A binder for this site on PqqD, the peptide chaperone of pyrroloquinoline quinone biosynthesis from Actinomycetes, faced a problem of mixed chemistry. Nonpolar side chains lay among arginines, carboxylates and exposed backbone, so covering the greasy surface risked stripping water from polar groups that would then need new partners. All structures and binding effects described here were computed, not measured.

Target sequence: MDSTDRPRLARHVRMTFCRTRQRHILQRPETVVVLNGSGADILALCDGRHTVAEIVAELGARYGTVPGDEVRRFLTRLVARRCVELTHG

Starting binder sequence: MSEREIRRRIRRLRRRFDRLINEWRKRRRRIISSSSRREFRRLIFLAGLRLDELLSELDEILRRAYPPEAEEIAERIERFVDELEREQ

Modelled complex:
């Protein structure tokens, strides 16, 4: 995953708040992925318009320095699970 | 240990994590130093991100039906939560 990639939720995936769990979830046709608040914060910025570098910078403004490698690892796992798609450039 | 038992153990660990984070948020509100408050916010965010990464790894292994490896990740999650509790 490159810092210039522009992540977004895959078309078959929705992020919603689950009142029973009191957590955000990613809903897929066959499965649900439960997120903690940190993952939900990252994915809220994944709109296909922000680069990974911009996402890390925004999180840094909110929380102080955030390791870009950890954000990239999180997103890379979700790309592998077909929950996130990348657009280069 | 079965997938169902592992998932129950993980739900208990998530509740422990939530209680810890709520206690950290309560402490943060009482901190006078703005730099210390920012550091607590950062630690809370990073702890949540780390938990999400471990849970994603666990889900991948459970999908492949390899319970011994899933148990190892569940133990890593427990040690992570234990470590956070000690860093009070």
């Amino acid at each position: 995953m490159d810092s210039t990639d522009r992540p977004r939720l895959a078309r078959h995936v929705r992020m919603t708040f689950c009142r029973t769990r009191q957590r955000h979830i990613l809903q897929r046709p066959e499965t649900v992925v439960v997120l903690n608040g940190s993952g939900a914060d990252i994915l809220a910025l994944c709109d296909g318009r922000h680069t990974v570098a911009e996402i890390v910078a925004e999180l840094g403004a909110r929380y102080g320095t955030v390791p870009g490698d950890e954000v990239r690892r999180f997103l890379t796992r979700l790309v592998a699970r077909r929950c996130v798609e990348l657009t280069h450039g | 240990m079965s997938e169902r038992e592992i998932r129950r153990r993980i739900r208990r660990l998530r509740r422990r994590f939530d209680r810890l984070i709520n206690e950290w948020r309560k402490r943060r509100r009482r901190i006078i130093s703005s730099s210390s408050r920012r550091e607590f916010r950062r630690l809370i965010f990073l702890a949540g991100l780390r938990l999400d990464e471990l849970l994603s790894e666990l889900d991948e292994i459970l999908r492949r039906a390899y319970p011994p490896e899933a148990e190892e990740i569940a133990e890593r999650i427990e040690r992570f939560v234990d470590e956070l509790e000690r860093e009070q």

The binder was an 88-residue miniprotein that met the target mainly through the second of its three helices. Its Phe45, Leu46 and Leu49 faced largely nonpolar surface, while its Asp18, Glu53, Glu57 and Asp59 paired with target arginines. Each variant was made from the best design so far, called the parent sequence, and compared with it. Every change was in the binder.

## Variant 1: Arg41→Ala

Arg41, on helix 2, hydrogen-bonded to the backbone of target Arg62. Trimming it to alanine left the modelled interaction essentially unchanged, and the parent sequence stayed. The alanine rested against target Tyr63, so the hydrogen bond was probably either worth little or offset by this contact.

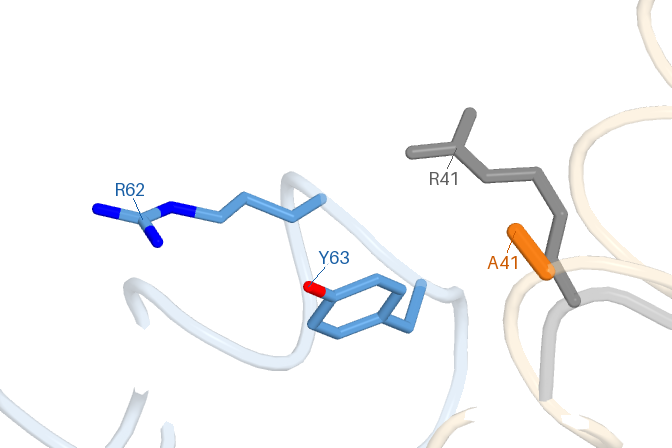
Arg41→Ala is shown with the old side chain in gray, the new one in orange, and target Arg62 and Tyr63 in blue. Here and below, any dashes link polar atoms that lie close in one sampled model; the description keeps to bonds found in a majority of the models.

## Variant 2: Ser56→Tyr

Farther along helix 2, Ser56 made a hydrogen bond with target Arg81. The tyrosine variant ranked level with the parent sequence and was not kept. Its ring lay against target Arg77 and Arg81, but the salt bridges from binder Glu53 to target Arg73 and from binder Glu57 to target Arg77 disappeared. Gains and losses may have cancelled.

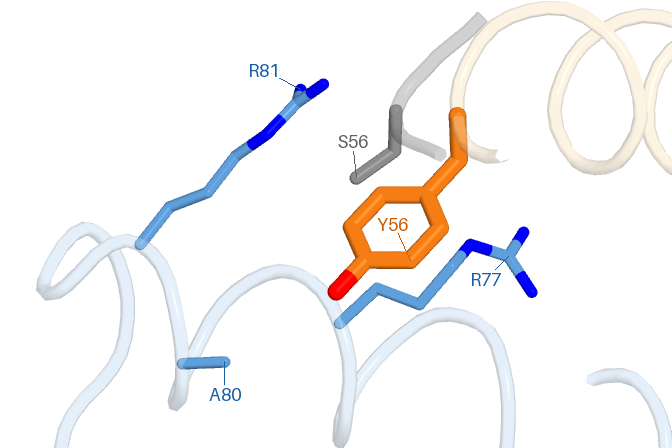
Ser56→Tyr is shown beside target Arg77, Ala80 and Arg81.

## Variant 3: Leu49→Glu

Leu49, in the middle of helix 2, touched target Ile42, Glu70 and Phe74, and its backbone hydrogen-bonded to target Ser38. Glutamate was predicted to diminish binding and was dropped. The variant could not be placed reliably on the target. A likely reason was the cost of pushing a carboxylate against nonpolar groups, next to the like charge of target Glu70.

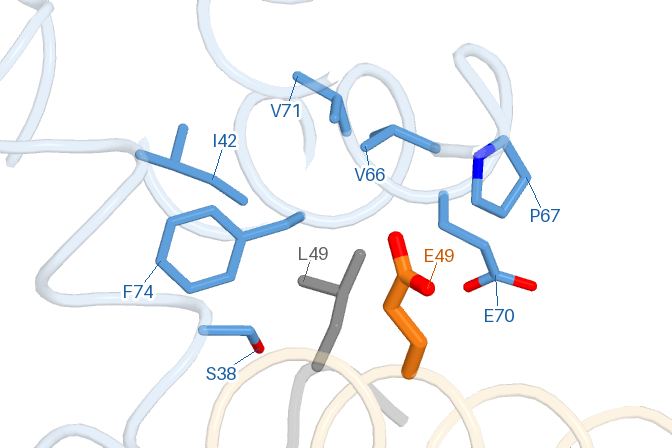
Leu49→Glu is shown among target residues including Ile42, Glu70 and Phe74.

## Variant 4: Glu72→Arg

Glu72, on helix 3, had no lasting contact with the target. With its charge reversed, the variant ranked higher and became the parent sequence. The arginine found no consistent target partner either, so the contacts did not explain the gain.

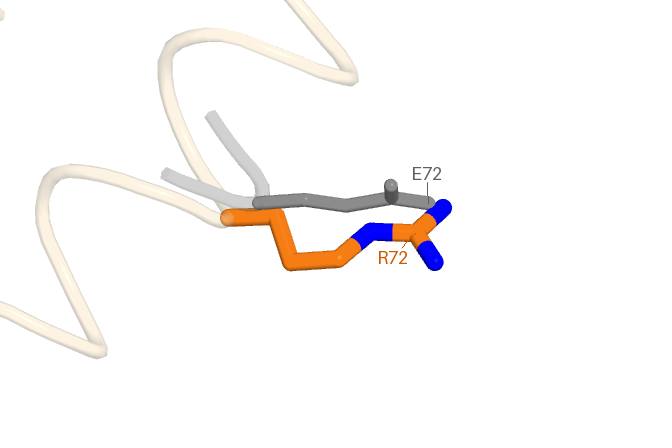
Glu72→Arg is shown with no target residue near enough to draw.

## Variant 5: Gly48→Met

Gly48, on helix 2, only grazed target Asn36 and Ser38. The modelled interaction got weaker with methionine, so glycine stayed. Met48 lay against target Asn36 and Gly37, and its backbone hydrogen-bonded to that asparagine. Added contact need not mean a better fit: the long side chain may have crowded a place where the helix passed close to the target.

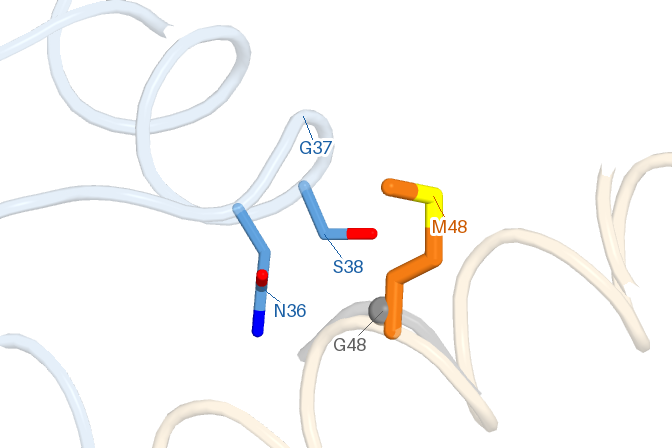
Gly48→Met is shown beside target Asn36, Gly37 and Ser38.

## Variant 6: Glu53→Gln

Glu53, on helix 2, formed a salt bridge with target Arg73. The predicted effect of its uncharged counterpart was neutral, and the change was not adopted. Glutamine hydrogen-bonded to the backbone of target Glu70 instead, which perhaps made up for the lost ion pair.

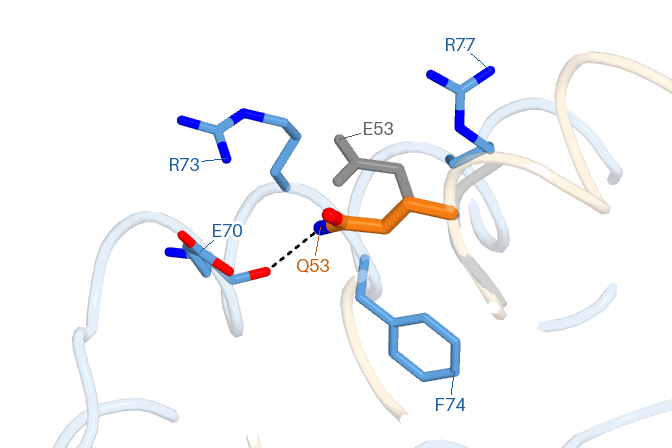
Glu53→Gln is shown with target Glu70, Arg73, Phe74 and Arg77.

## Variant 7: Phe45→Gly

Phe45, on helix 2, nestled among target Ser38, Ile42, Leu59, Tyr63 and Val66, with its backbone hydrogen-bonded to the serine. Removing the side chain was expected to hurt greatly, and the variant was discarded. No dependable bound arrangement emerged. Glycine presumably left this mostly hydrophobic pocket empty, and its flexibility may also have loosened the helix.

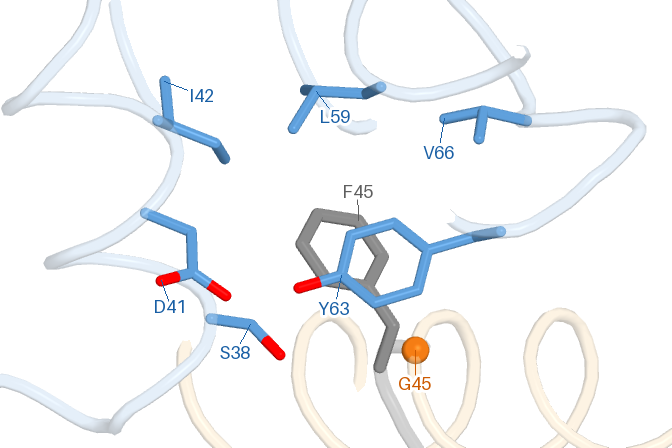
Phe45→Gly is shown among target residues including Ile42, Leu59, Tyr63 and Val66.

## Variant 8: Arg15→Gly

Arg15, on helix 1, made no persistent contact with the target. Glycine was expected neither to help nor to hurt, and was not retained. It also lacked a target partner, although binder Arg41 regained its hydrogen bond to the backbone of target Arg62. Position 15 seemed to contribute little to the interface.

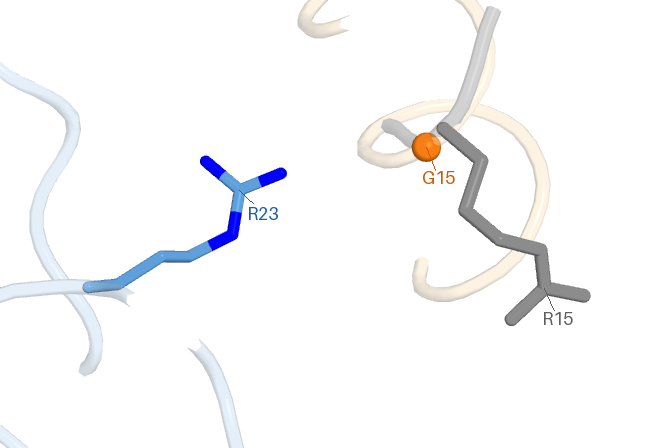
Arg15→Gly is shown with target Arg23.

## Variant 9: Glu57→Gly

In this parent sequence, Glu57 on helix 2 merely brushed target Arg77. The glycine variant ranked about the same and was set aside. Gly57 had no regular target contact, while binder Gly48 gained a backbone hydrogen bond to target Asn36 and binder Asp52 lost its hydrogen bond to that residue. The glutamate's marginal contact was apparently dispensable.

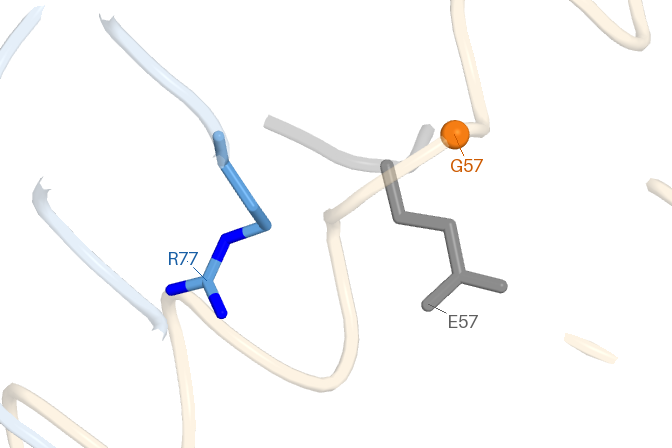
Glu57→Gly is shown with target Arg77.

## Variant 10: Phe45→His

Histidine replaced the phenyl ring that sat among target Ser38, Ile42, Leu59, Tyr63 and Val66. The predicted effect was strongly negative, and phenylalanine stayed. The binder's placement became too uncertain to assign contacts. Histidine's ring is aromatic but smaller and far more polar, which suggested that the pocket called for nonpolar bulk and that a flat ring alone was insufficient.

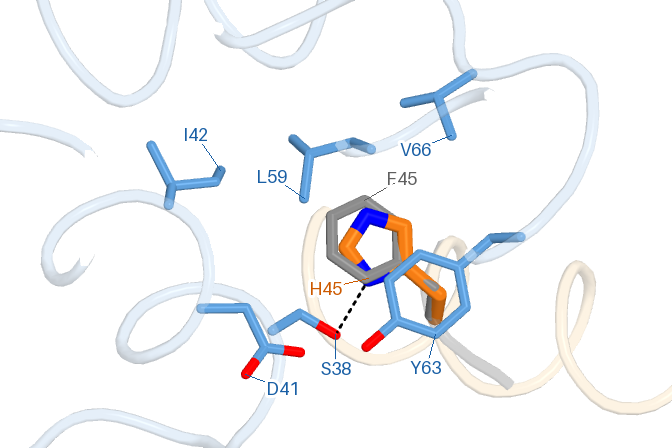
Phe45→His is shown with target Ser38, Asp41, Ile42, Leu59, Tyr63 and Val66.

## Variant 11: Leu51→Asp

Leu51, on helix 2, leaned against target Asn36. Aspartate was predicted to diminish binding sharply and was rejected. No trustworthy complex was obtained, and the leucine's modest contact hardly accounted for so large a loss. Aspartate forms helices poorly and put another negative charge beside binder Asp52, so it may have disturbed the binding helix itself.

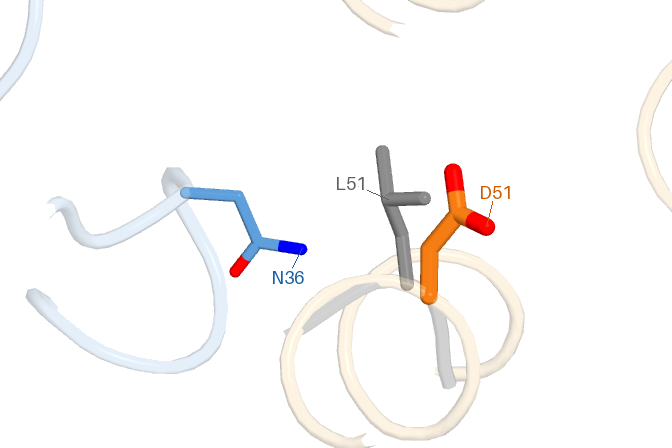
Leu51→Asp is shown beside target Asn36.

## Variant 12: Val81→Asp

Val81, on helix 3, had no sustained contact with the target. With aspartate there, the modelled interaction got much stronger, and this variant, which also carried Arg72, became the parent sequence.

Asp81 formed a salt bridge with target Arg23. That arginine gave up its bridge to binder Asp18 and no longer lay near the like charge of binder Arg14. Contacts shifted along helix 2 as well: binder Arg38 gained a hydrogen bond to the backbone of target Ala61, the backbone of binder Gly48 bonded to target Asn36, and binder Arg50 met target Glu70, while binder Leu49 lost touch with target Ile42. The gain plausibly came from giving Arg23 an acidic partner with less repulsion nearby, together with a reseating of the binder.

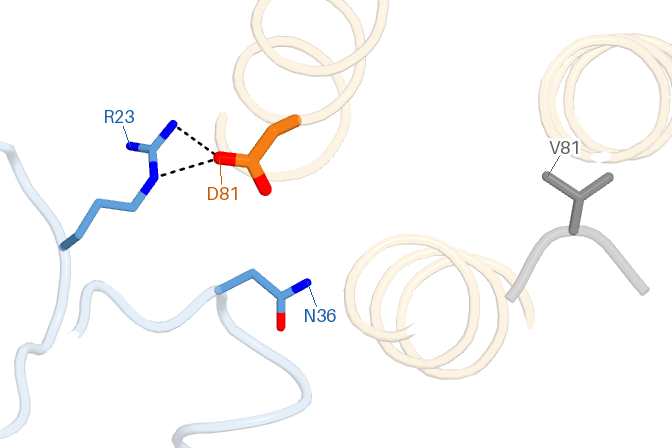
Val81→Asp is shown with target Arg23 and Asn36, with the old binder superimposed on the new pose.

## Variant 13: Arg41→Ala

In the new parent sequence, Arg41 lay against target Tyr63. Alanine again made no appreciable difference to predicted binding and was not kept. It still reached the tyrosine, which suggested that this contact needed little more than the base of the side chain.

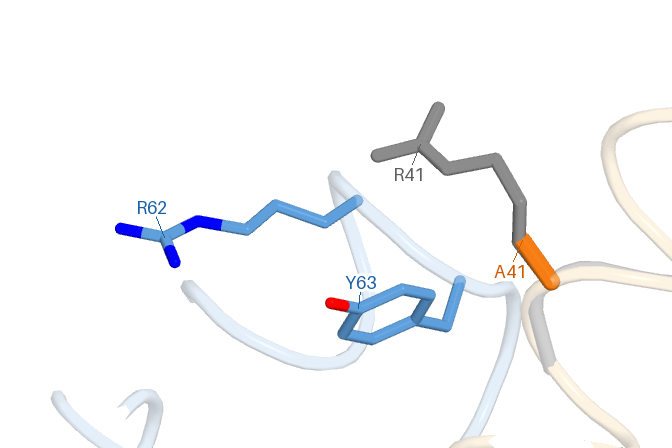
Arg41→Ala is shown beside target Arg62 and Tyr63.

## Variant 14: Arg41→Gln

The same arginine, resting on target Tyr63, was next exchanged for glutamine. The variant ranked alongside the parent sequence, which remained in place. Glutamine preserved the tyrosine contact. With long, medium and short side chains all tolerated, neither charge nor length appeared important here.

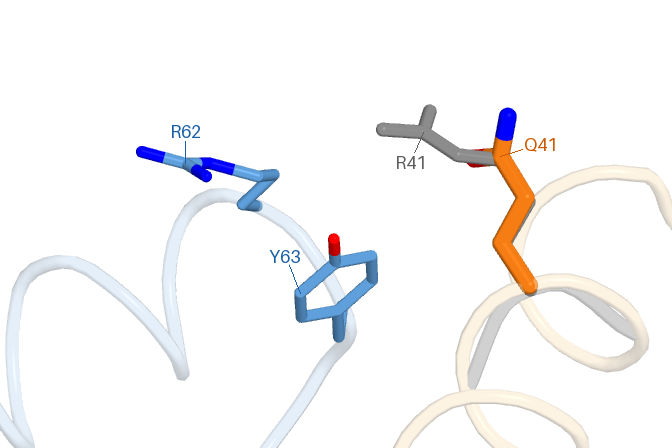
Arg41→Gln is shown beside target Arg62 and Tyr63.

## Variant 15: Arg38→His

Arg38, early in helix 2, hydrogen-bonded to the backbone of target Ala61 and touched target Tyr63. The modelled interaction held steady with histidine, and the change was not carried forward. His38 kept the tyrosine contact but lost the hydrogen bond. That bond, which had appeared with Val81→Asp, was therefore unlikely to be the main source of the earlier gain.

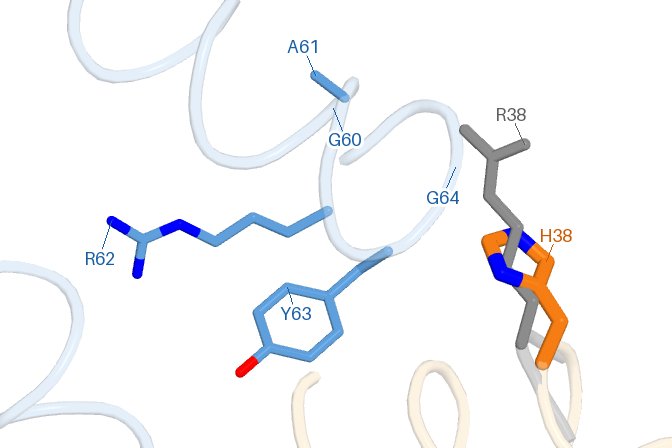
Arg38→His is shown with the target stretch from Gly60 to Gly64.

## Variant 16: Leu49→Phe

Leu49 now touched target Glu70 and Phe74, with its backbone still bonded to target Ser38. The phenylalanine variant ranked far lower and was discarded. Yet it kept those contacts and added target Ile42 and Val71, so missing contacts at this position could not explain the result. The larger, rigid ring may have fitted only with strain. Together with Leu49→Glu, this pointed to a preference for a nonpolar side chain of moderate size.

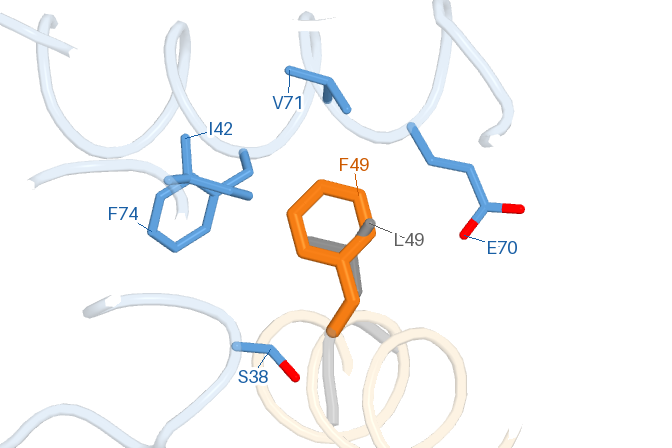
Leu49→Phe is shown with target Ser38, Ile42, Glu70, Val71 and Phe74.

## Variant 17: Phe45→Ile

Phe45 still occupied the pocket formed by target Ser38, Ile42, Leu59, Tyr63 and Val66. Isoleucine was expected to hurt and was not adopted. It kept the backbone hydrogen bond but touched only Ser38 and Tyr63 of the target. Nearby, binder Leu49 settled against target Ser38 and Ile42, and its backbone bond to that serine gave way to one from binder Ile44. Hydrophobicity without the ring's reach seemed inadequate.

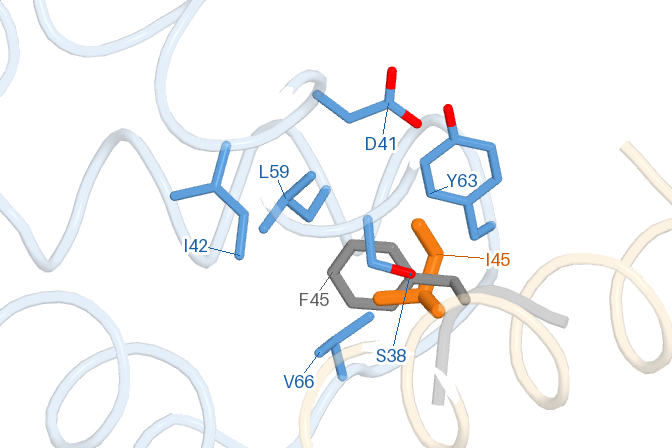
Phe45→Ile is shown among target residues including Ser38, Ile42, Leu59 and Tyr63.

## Variant 18: Phe45→Val

Valine took the place of the ring in the same pocket, between target Ser38, Ile42, Leu59, Tyr63 and Val66. The modelled interaction got much weaker, so the parent sequence stood. Val45 retained the backbone hydrogen bond and touched target Tyr63 and Val66, but missed Ile42 and Leu59.

Its neighbours rearranged too. Binder Arg42 shifted from target Tyr63 to Thr65, binder Leu46 replaced Arg50 against target Glu70, and binder Leu49 touched target Ser38 but lost its backbone bond to it. Being smaller than isoleucine, valine probably left still more of the pocket unfilled.

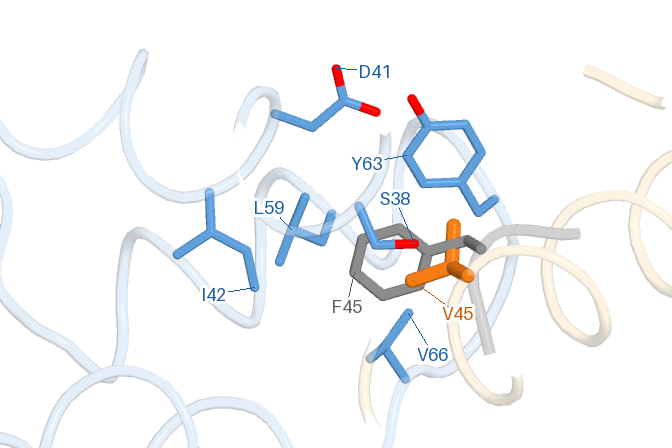
Phe45→Val is shown among target residues including Ile42, Leu59, Tyr63 and Val66.

## Variant 19: Glu53→Asp

In this parent sequence, Glu53 formed salt bridges with target Arg73 and Arg77 and lay against the latter. Shortening it to aspartate had a negligible predicted effect, and glutamate stayed. Asp53 made the same contacts, perhaps because the flexible arginines could adjust to a shorter partner.

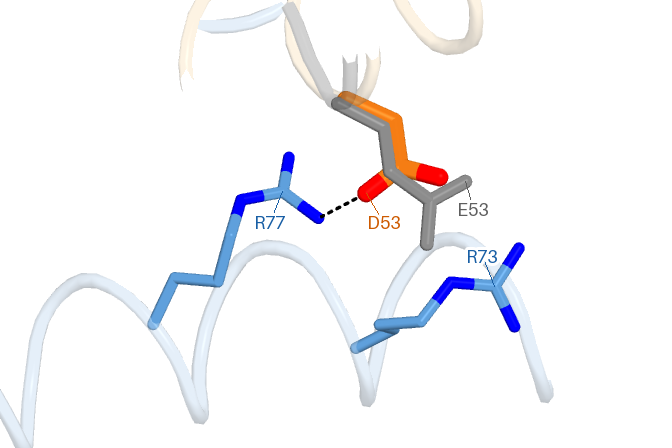
Glu53→Asp is shown with target Arg73 and Arg77.

## The final design and what the predictions favored

The best design overall was variant 12, which combined Glu72→Arg and Val81→Asp. It ranked far higher than the starting binder, and its interface was predicted with confidence.

Final binder sequence: MSEREIRRRIRRLRRRFDRLINEWRKRRRRIISSSSRREFRRLIFLAGLRLDELLSELDEILRRAYPPEAERIAERIERFDDELEREQ

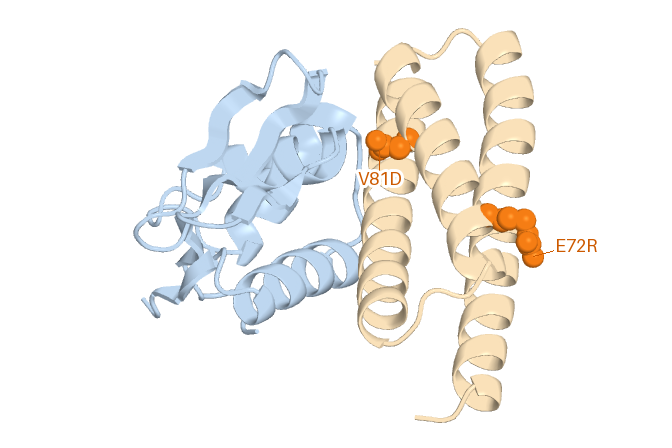
The whole final complex is shown with the target in pale blue, the binder in pale orange, and the side chains from Glu72→Arg and Val81→Asp as orange spheres.

The predictions favored a closely fitted nonpolar centre on helix 2. Binder position 45 did best with phenylalanine, which spanned target Ile42, Leu59, Tyr63 and Val66, and position 49 did best with leucine against target Phe74. Near target Asn36, the binder's Gly48 and Leu51 were each preferred to the only alternative tried.

Around that centre, the predictions favored a carboxylate at binder position 81 facing target Arg23, which binder Asp82 and Glu85 also contacted in the final model. Arginine was preferred to glutamate at binder position 72, for no evident reason. Binder Asp52 and Glu53 paired with the target's basic patch at Arg73 and Arg77, although position 52 was never varied and position 53 accepted aspartate or glutamine. Binder positions 15, 38, 41, 56 and 57 also tolerated the changes tried.

The changes to avoid, by these predictions, were a smaller or more polar side chain at binder position 45, a carboxylate or a bulky ring at 49, a long side chain such as methionine at 48, and aspartate at 51.